# An antibody Fv against RNA polymerase subunit sigma

The binder covers a largely helical surface of RNA polymerase subunit sigma, where exposed tryptophan and methionine side chains lie among arginines and acidic residues.

Target sequence: MMEWENKLYQILLPGREALGVMEDWLECNIETDIRLRRAKTKGHLVIETTDTMFANRIRMWHPGCKIHIKDLK

Starting Fv: VH: QVQLQQSGPRLVRPSQTLSLTCAISGDSVSSTRAIWSWIRQSPSRGLEWLGRTYLRSRWSNDYAVSVKSRITVNPDTSRNQFTLQLNSVTPEDTALYYCARAYGFKIAFDIWGQGTLVTVSS VL: QSALTQPASVSGSPGQSITISCTGTSSDIGALDFVSWYQQHPDKAPKVLLYEVNKRPSGVSSRFSGSKSGNTASLTISGLQAEDQADYHCSSATINALFVFGGGTKLTVL

A model of the two together, with the target as the first chain:
Amino acid sequence: MMEWENKLYQILLPGREALGVMEDWLECNIETDIRLRRAKTKGHLVIETTDTMFANRIRMWHPGCKIHIKDLK
Amino acid sequence: QVQLQQSGPRLVRPSQTLSLTCAISGDSVSSTRAIWSWIRQSPSRGLEWLGRTYLRSRWSNDYAVSVKSRITVNPDTSRNQFTLQLNSVTPEDTALYYCARAYGFKIAFDIWGQGTLVTVSS
Amino acid sequence: QSALTQPASVSGSPGQSITISCTGTSSDIGALDFVSWYQQHPDKAPKVLLYEVNKRPSGVSSRFSGSKSGNTASLTISGLQAEDQADYHCSSATINALFVFGGGTKLTVL
């Protein structure tokens, strides 16, 4: 029996880039839930998602992002 | 309508630098919603992604490992274009070179230039 | 040598359906759903047919469909037409945010 792991991706970006991701998410009608919050790092925001595909899409479009992966199990 | 028009020499000698230009119309090279790539095609290797340039917080580049030591991709905002420079070419660099755009958060190349056949020979 | 494996050629008759396979590894097709397909007519640049496995850009016929299972992606062309005779290329993003392509498949419409 295979055990599924749930992961929370916390993606740190400069504020302008994070807002750009939010605009692309809306404009492209990407069917996934995401959250936006303030980062401790000045001028930065954090995008949170459990969607591995969306997280990797951000990685592809914003290679300078920093990603922290939190195990939810 | 967005179009990519390529230019550059079709014959380059071994050890020289291959230089190509991709002129953009209908979009801006400085668009923060775009990524600008170079891709080449040869009978022996098929299509091969070489590298890209893009503007986010600042201008950045990523290059394929196979060419990373020899490649430079630069934007030219004043002429609304971007360029490929590939140093120290050999006959194995003979290929049909394309510029291409990815846009709007999509992982695909939606607009391609017409292609430039570059032959590297003595 | 191409990172993704495609058959060198396939053929079909008008009105039939054909499928082109694209096999990679767990670090590209197996890991991510960032597979795209491109159609290339002779002496022309590639044109995107599908992205993210099965999504069609505006203006691409619904005769083109895509799927993925494990490390293999597939392009299916239904209702084959003479104009579908072309080369077809698959592509995938890798875990390392690089791009790889298949070797291409020549489709002949008989």

Every structure here is a computer model, and every effect on binding is predicted from those models, not measured. Binder residues are marked HC (heavy chain) or LC (light chain), and unmarked residues belong to the target. Numbering runs sequentially along each chain, without an antibody scheme.

## 1. HC serine 57 to tyrosine

HC Ser57, in CDR-H2, lies against Glu17 and hydrogen-bonds to it through backbone and side chain. Put simply, tyrosine is predicted to make the binder stick less tightly. The ring only grazes Arg16 and Glu17 and the hydrogen bonds disappear, probably because it is too bulky to sit where serine does.

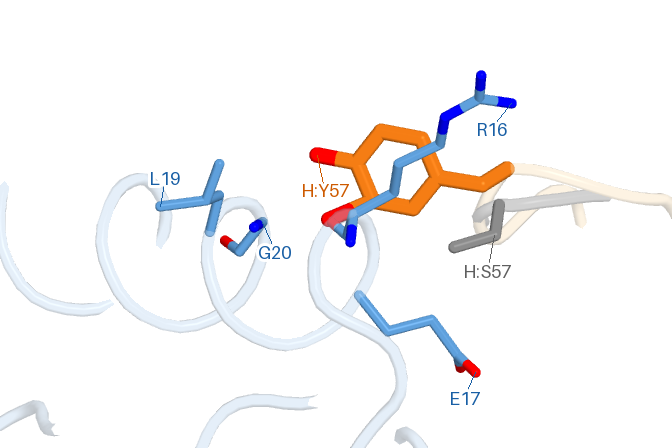
HC serine 57 (gray) to tyrosine (orange), with the old binder laid onto the new pose and target Arg16, Glu17, Leu19 and Gly20 in blue. The close-ups each come from a single predicted structure, whose polar contacts are dashed; some don't hold up in repeat predictions, and the text doesn't count them.

## 2. LC alanine 93 to glycine

LC Ala93, in CDR-L3, rests on Met60. Judged against the running best, this variant's predicted hold is firmer, and the swap is carried forward. Glycine hardly reaches Met60, so contacts do not explain the gain; losing the methyl may let the loop settle better.

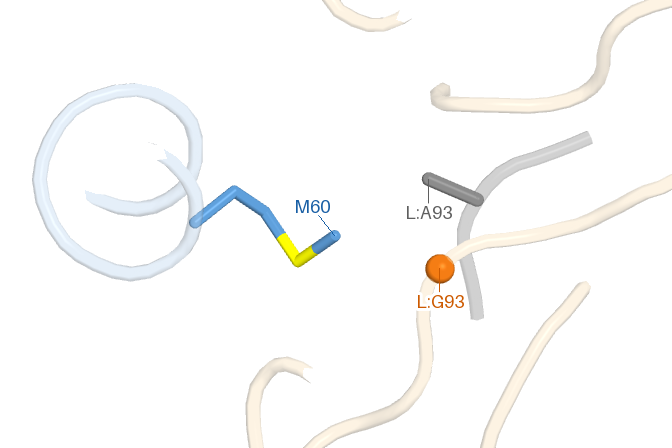
LC alanine 93 to glycine, beside target Met60.

## 3. HC lysine 106 to leucine

HC Lys106, in CDR-H3, only brushes Arg57 and Trp61. Relative to the running best, computed binding deteriorates. Leucine keeps just a faint contact with Trp61, a difference too small to offer a clear reason.

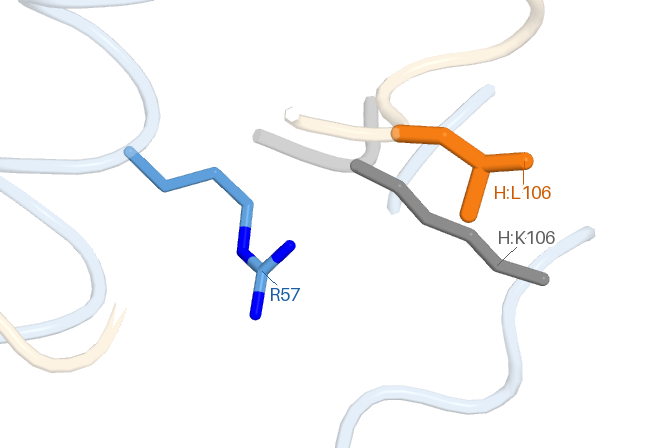
HC lysine 106 to leucine, beside target Arg57.

## 4. LC asparagine 96 to aspartate

LC Asn96, in CDR-L3, has no lasting contact with the target. In the models, the swap appears neutral, and the running best stands. Aspartate finds no partner either, which presumably explains why its charge is tolerated.

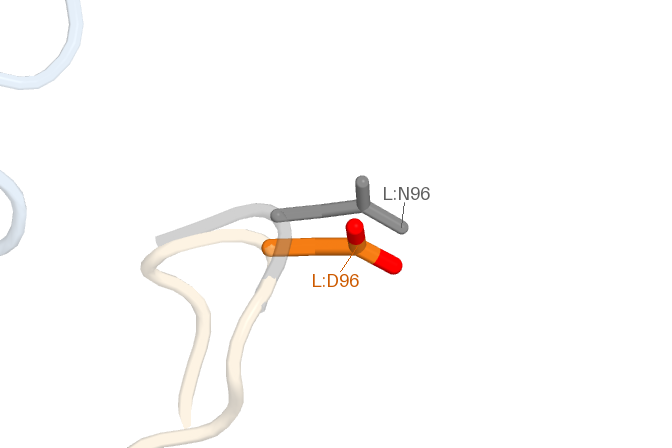
LC asparagine 96 to aspartate, with no target residue near enough to draw.

## 5. HC isoleucine 35 to valine, HC tyrosine 54 to aspartate, LC aspartate 33 to glutamate

HC Ile35 (CDR-H1) touches Trp61, HC Tyr54 (CDR-H2) covers Pro63, and LC Asp33 (CDR-L1) meets Met53. In this variant, predicted recognition of the target is far poorer.

HC Val35 and LC Glu33 keep those partners, but HC Asp54 disengages and HC Ser57 stops packing against Glu17. New contacts, from HC Trp59 to Pro63 and Gly64 and a hydrogen bond from HC Arg56 to His62, do not compensate. Losing the ring over Pro63 is a plausible cost, though no swap is isolated.

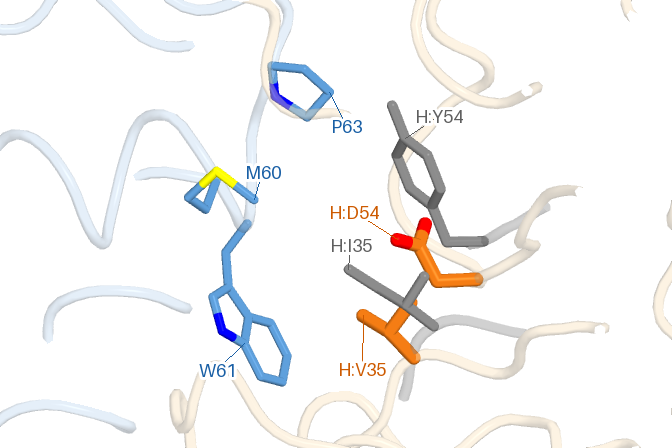
HC isoleucine 35 to valine and HC tyrosine 54 to aspartate, with target Met60, Trp61 and Pro63.

## 6. HC serine 57 to proline, HC phenylalanine 105 to threonine, HC isoleucine 107 to valine

HC Ser57 engages Pro14 and Glu17. In CDR-H3, HC Phe105 nestles among Asp24, Ile30, Phe54, Arg57 and Trp61, while HC Ile107 spans Met60 and Trp61. Put simply, these swaps are expected to make the binder stick far less tightly. The complex cannot be placed reliably, so new contacts are unknown. Shrinking the hydrophobic center and constraining CDR-H2 could both contribute.

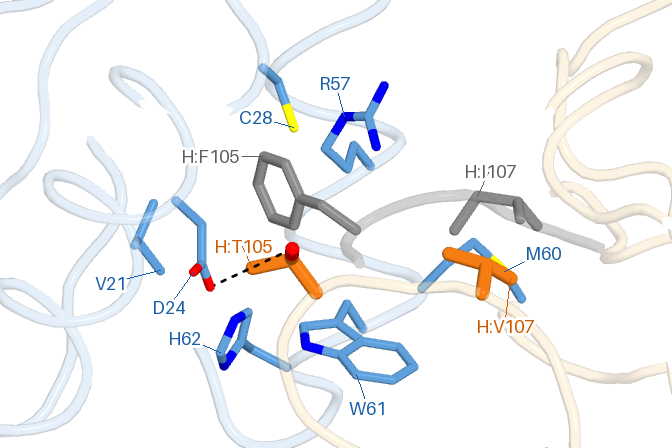
HC phenylalanine 105 to threonine and HC isoleucine 107 to valine, with target residues including Asp24, Arg57, Met60 and Trp61.

## 7. LC phenylalanine 99 to valine

LC Phe99, in CDR-L3, presses against Met60. Against the running best, the variant's modelled hold is far looser. Valine makes no persistent contact, suggesting that the methionine needs the reach and broad face of the ring.

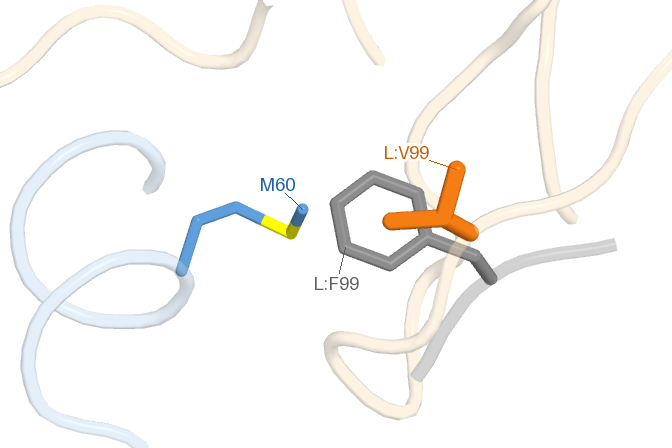
LC phenylalanine 99 to valine, beside target Met60.

## 8. LC threonine 94 to valine

LC Thr94, also in CDR-L3, skims Met60. Predicted binding deteriorates relative to the running best. Valine skims it too, and HC Arg52 even gains a hydrogen bond to the Met60 backbone, so the contacts leave the loss unexplained. Perhaps the hydroxyl helps shape the loop.

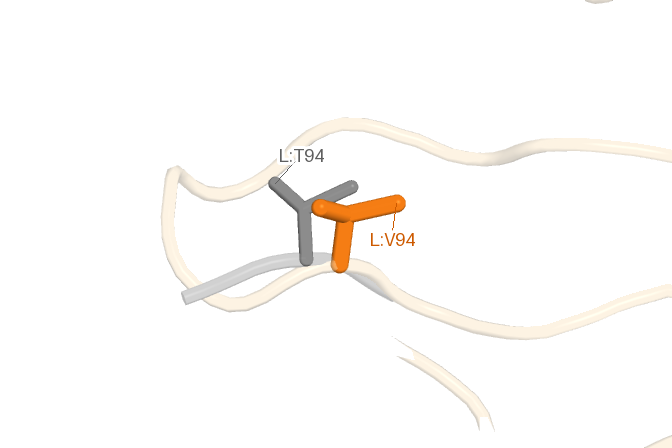
LC threonine 94 to valine, with no target residue near enough to draw.

## 9. HC isoleucine 35 to methionine, HC leucine 55 to tyrosine, LC leucine 32 to phenylalanine

HC Ile35 touches Trp61, HC Leu55 (CDR-H2) has no regular target partner, and LC Leu32 (CDR-L1) lies on Asn56. In the models, the combination appears to compromise binding. Yet HC Met35 adds Pro63 and LC Phe32 adds Met60, while HC Tyr55 stays unengaged. More contact need not mean better fit, and the responsible swap is unclear.

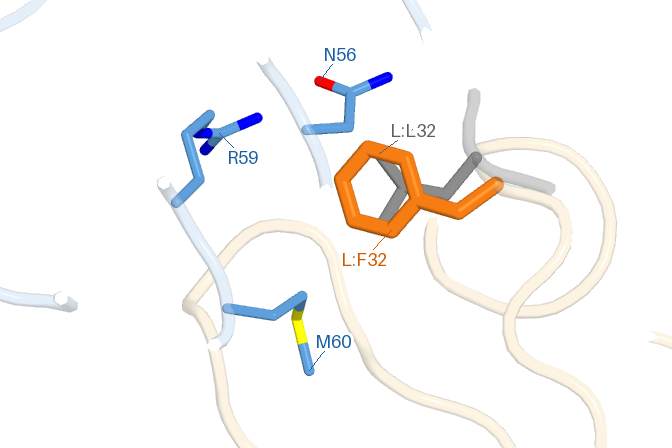
LC leucine 32 to phenylalanine, with target Asn56, Arg59 and Met60.

## 10. HC arginine 33 to aspartate, HC isoleucine 107 to phenylalanine, LC alanine 97 to glutamate

HC Arg33 (CDR-H1) forms salt bridges with Asp24 and Glu27, HC Ile107 spans Met60 and Trp61, and LC Ala97 (CDR-L3) tucks against Arg59 and Met60. Predicted recognition is far poorer in this variant, and no dependable binding arrangement emerges. Charge repulsion at HC Asp33 is a likely cost, but crowding by the larger side chains could matter too.

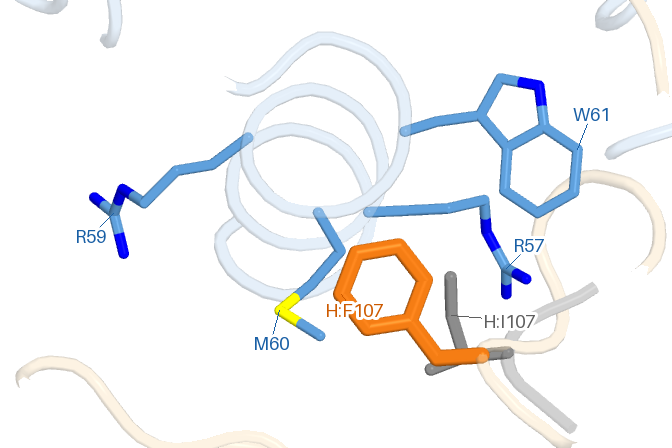
HC isoleucine 107 to phenylalanine, with the variant laid onto the earlier design's pose beside target Arg57, Arg59, Met60 and Trp61.

## 11. HC alanine 102 to methionine

HC Ala102, in CDR-H3, touches Trp61. Put simply, methionine is predicted to make the binder stick more tightly, and it joins LC Gly93 in the running best. The partner is still Trp61; the longer, flexible side chain probably fits more snugly against the indole.

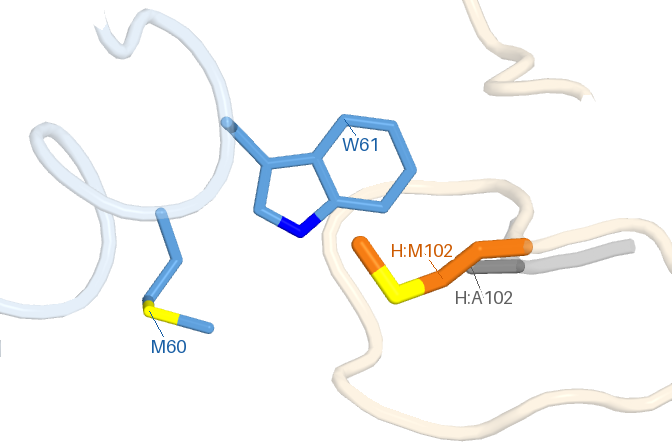
HC alanine 102 to methionine, with target Met60 and Trp61.

## 12. HC alanine 34 to serine

HC Ala34, in CDR-H1, grazes Trp61. Judged against the running best, the computed hold is about the same, and the swap is not kept. Serine is equally marginal, its hydroxyl apparently finding nothing useful on the target.

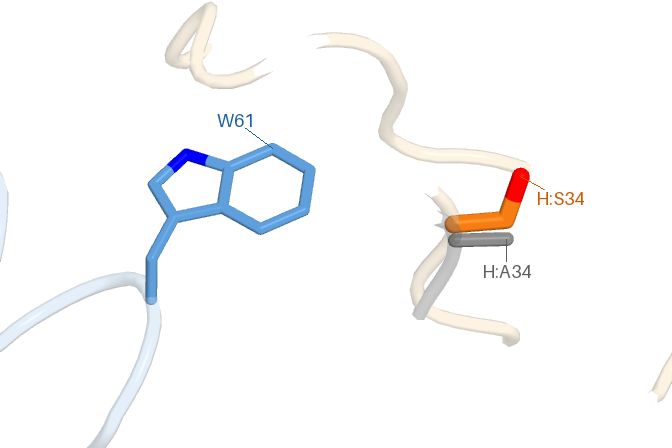
HC alanine 34 to serine, beside target Trp61.

## 13. LC phenylalanine 34 to isoleucine, LC glutamate 52 to glutamine, LC isoleucine 95 to glutamine

LC Phe34 (CDR-L1) covers Asn56, Arg57 and Met60, LC Glu52 (CDR-L2) forms a salt bridge with Arg57, and LC Ile95 (CDR-L3) brushes Arg59. Relative to the running best, predicted binding deteriorates sharply.

LC Ile34 loses Asn56, LC Gln52 meets Arg57 with an uncharged hydrogen bond, and LC Gln95 stays peripheral. The LC Ala31 backbone gains a bond to Asn56, but HC contacts with Glu17, Trp61 and His62 are lost. The missing ring and charge pair are both suspects.

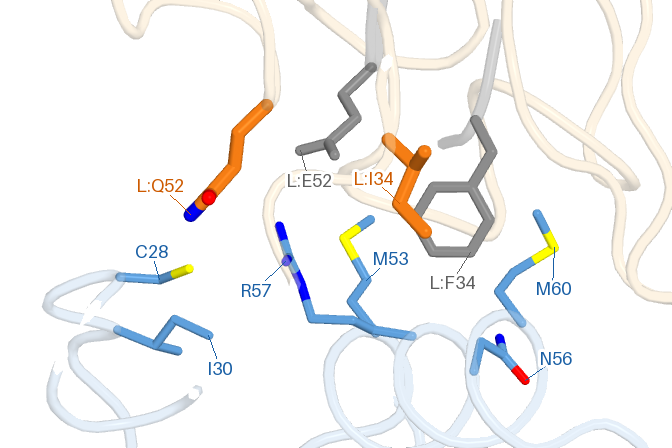
LC phenylalanine 34 to isoleucine and LC glutamate 52 to glutamine, with target residues including Met53, Asn56, Arg57 and Met60.

## 14. HC lysine 106 to leucine, LC isoleucine 95 to leucine, LC asparagine 96 to aspartate

HC Lys106 brushes Arg57 and Trp61, LC Ile95 grazes Arg59, and LC Asn96 remains unengaged. In the models, the combination appears to boost binding, and all three swaps are carried forward.

HC Leu106 and LC Leu95 make backbone hydrogen bonds to Trp61 and Arg59 respectively, although HC Ile107 leaves Trp61. This suggests the loops have reseated. Before HC Met102 arrived, HC Leu106 alone was unfavorable and LC Asp96 neutral, and LC Leu95 has not been tried alone, so the credit belongs to the combination in this background.

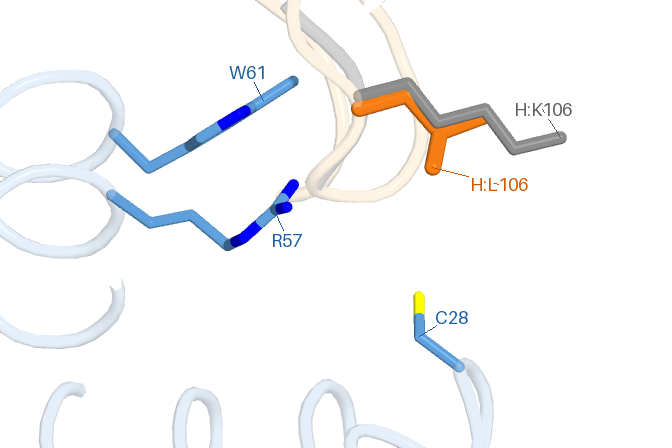
HC lysine 106 to leucine, with target Cys28, Arg57 and Trp61.

## 15. LC leucine 32 to serine

LC Leu32 now lies across Met53 and Asn56. In the serine variant, predicted recognition is poorer. Serine scarcely reaches Met53, and contacts elsewhere shuffle, with HC Phe105 trading Cys28 for Ile58. Lost nonpolar cover is the simplest reading.

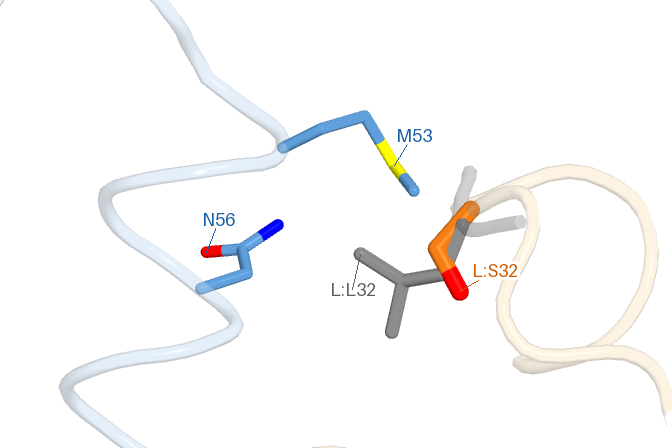
LC leucine 32 to serine, with target Met53 and Asn56.

## 16. HC serine 57 to proline

HC Ser57 rests against Pro14 and Glu17, hydrogen-bonding to the latter. Put simply, proline is predicted to make the binder stick far less tightly. It still touches Glu17 but has neither a hydroxyl nor a backbone NH to donate. As with tyrosine, lost hydrogen bonding is the likely cause.

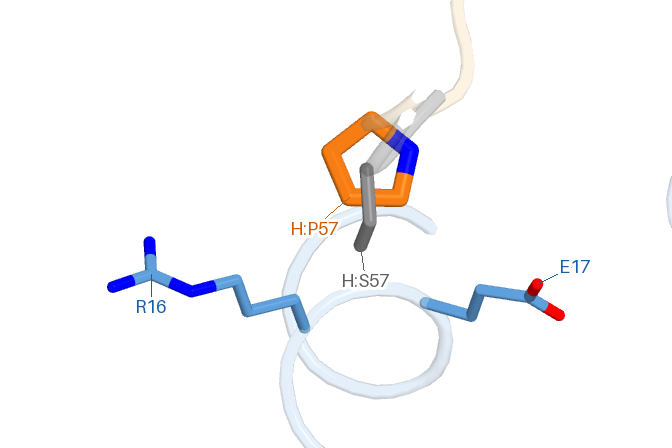
HC serine 57 to proline, with the old binder laid onto the new pose beside target Arg16 and Glu17.

## What the target wants

The overall best is variant 14: VH: QVQLQQSGPRLVRPSQTLSLTCAISGDSVSSTRAIWSWIRQSPSRGLEWLGRTYLRSRWSNDYAVSVKSRITVNPDTSRNQFTLQLNSVTPEDTALYYCARMYGFLIAFDIWGQGTLVTVSS VL: QSALTQPASVSGSPGQSITISCTGTSSDIGALDFVSWYQQHPDKAPKVLLYEVNKRPSGVSSRFSGSKSGNTASLTISGLQAEDQADYHCSSGTLDALFVFGGGTKLTVL

It carries HC Met102, HC Leu106, LC Gly93, LC Leu95 and LC Asp96. It is predicted to bind far better than the start, with a confidently modelled interface.

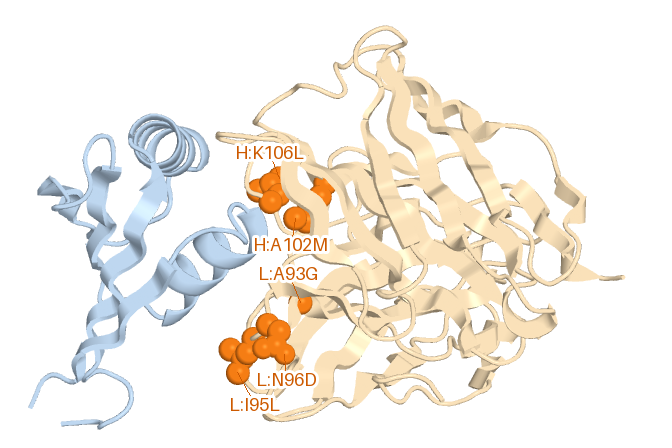
The final complex, with the target pale blue, the binder pale orange and side chains that differ from the start as orange spheres.

The predictions favor fitted hydrophobic cover over Met60 and Trp61, most clearly from aromatic LC Phe99 and flexible HC Met102, with LC Leu32 covering Met53 and Asn56. They also favor small, hydrogen-bonding HC Ser57 at Glu17, and LC Gly93 and LC Thr94 in CDR-L3. HC Leu106, LC Leu95 and LC Asp96 are best taken as a set.

Evidence from combined swaps is less direct, but supports keeping the rings of HC Phe105, HC Tyr54 and LC Phe34, aliphatic HC Ile107, and the salt bridges from HC Arg33 to Asp24 and Glu27 and from LC Glu52 to Arg57. The predictions argue against shrinking those rings, breaking those charge pairs, putting tyrosine or proline opposite Glu17, or assuming that extra bulk always helps.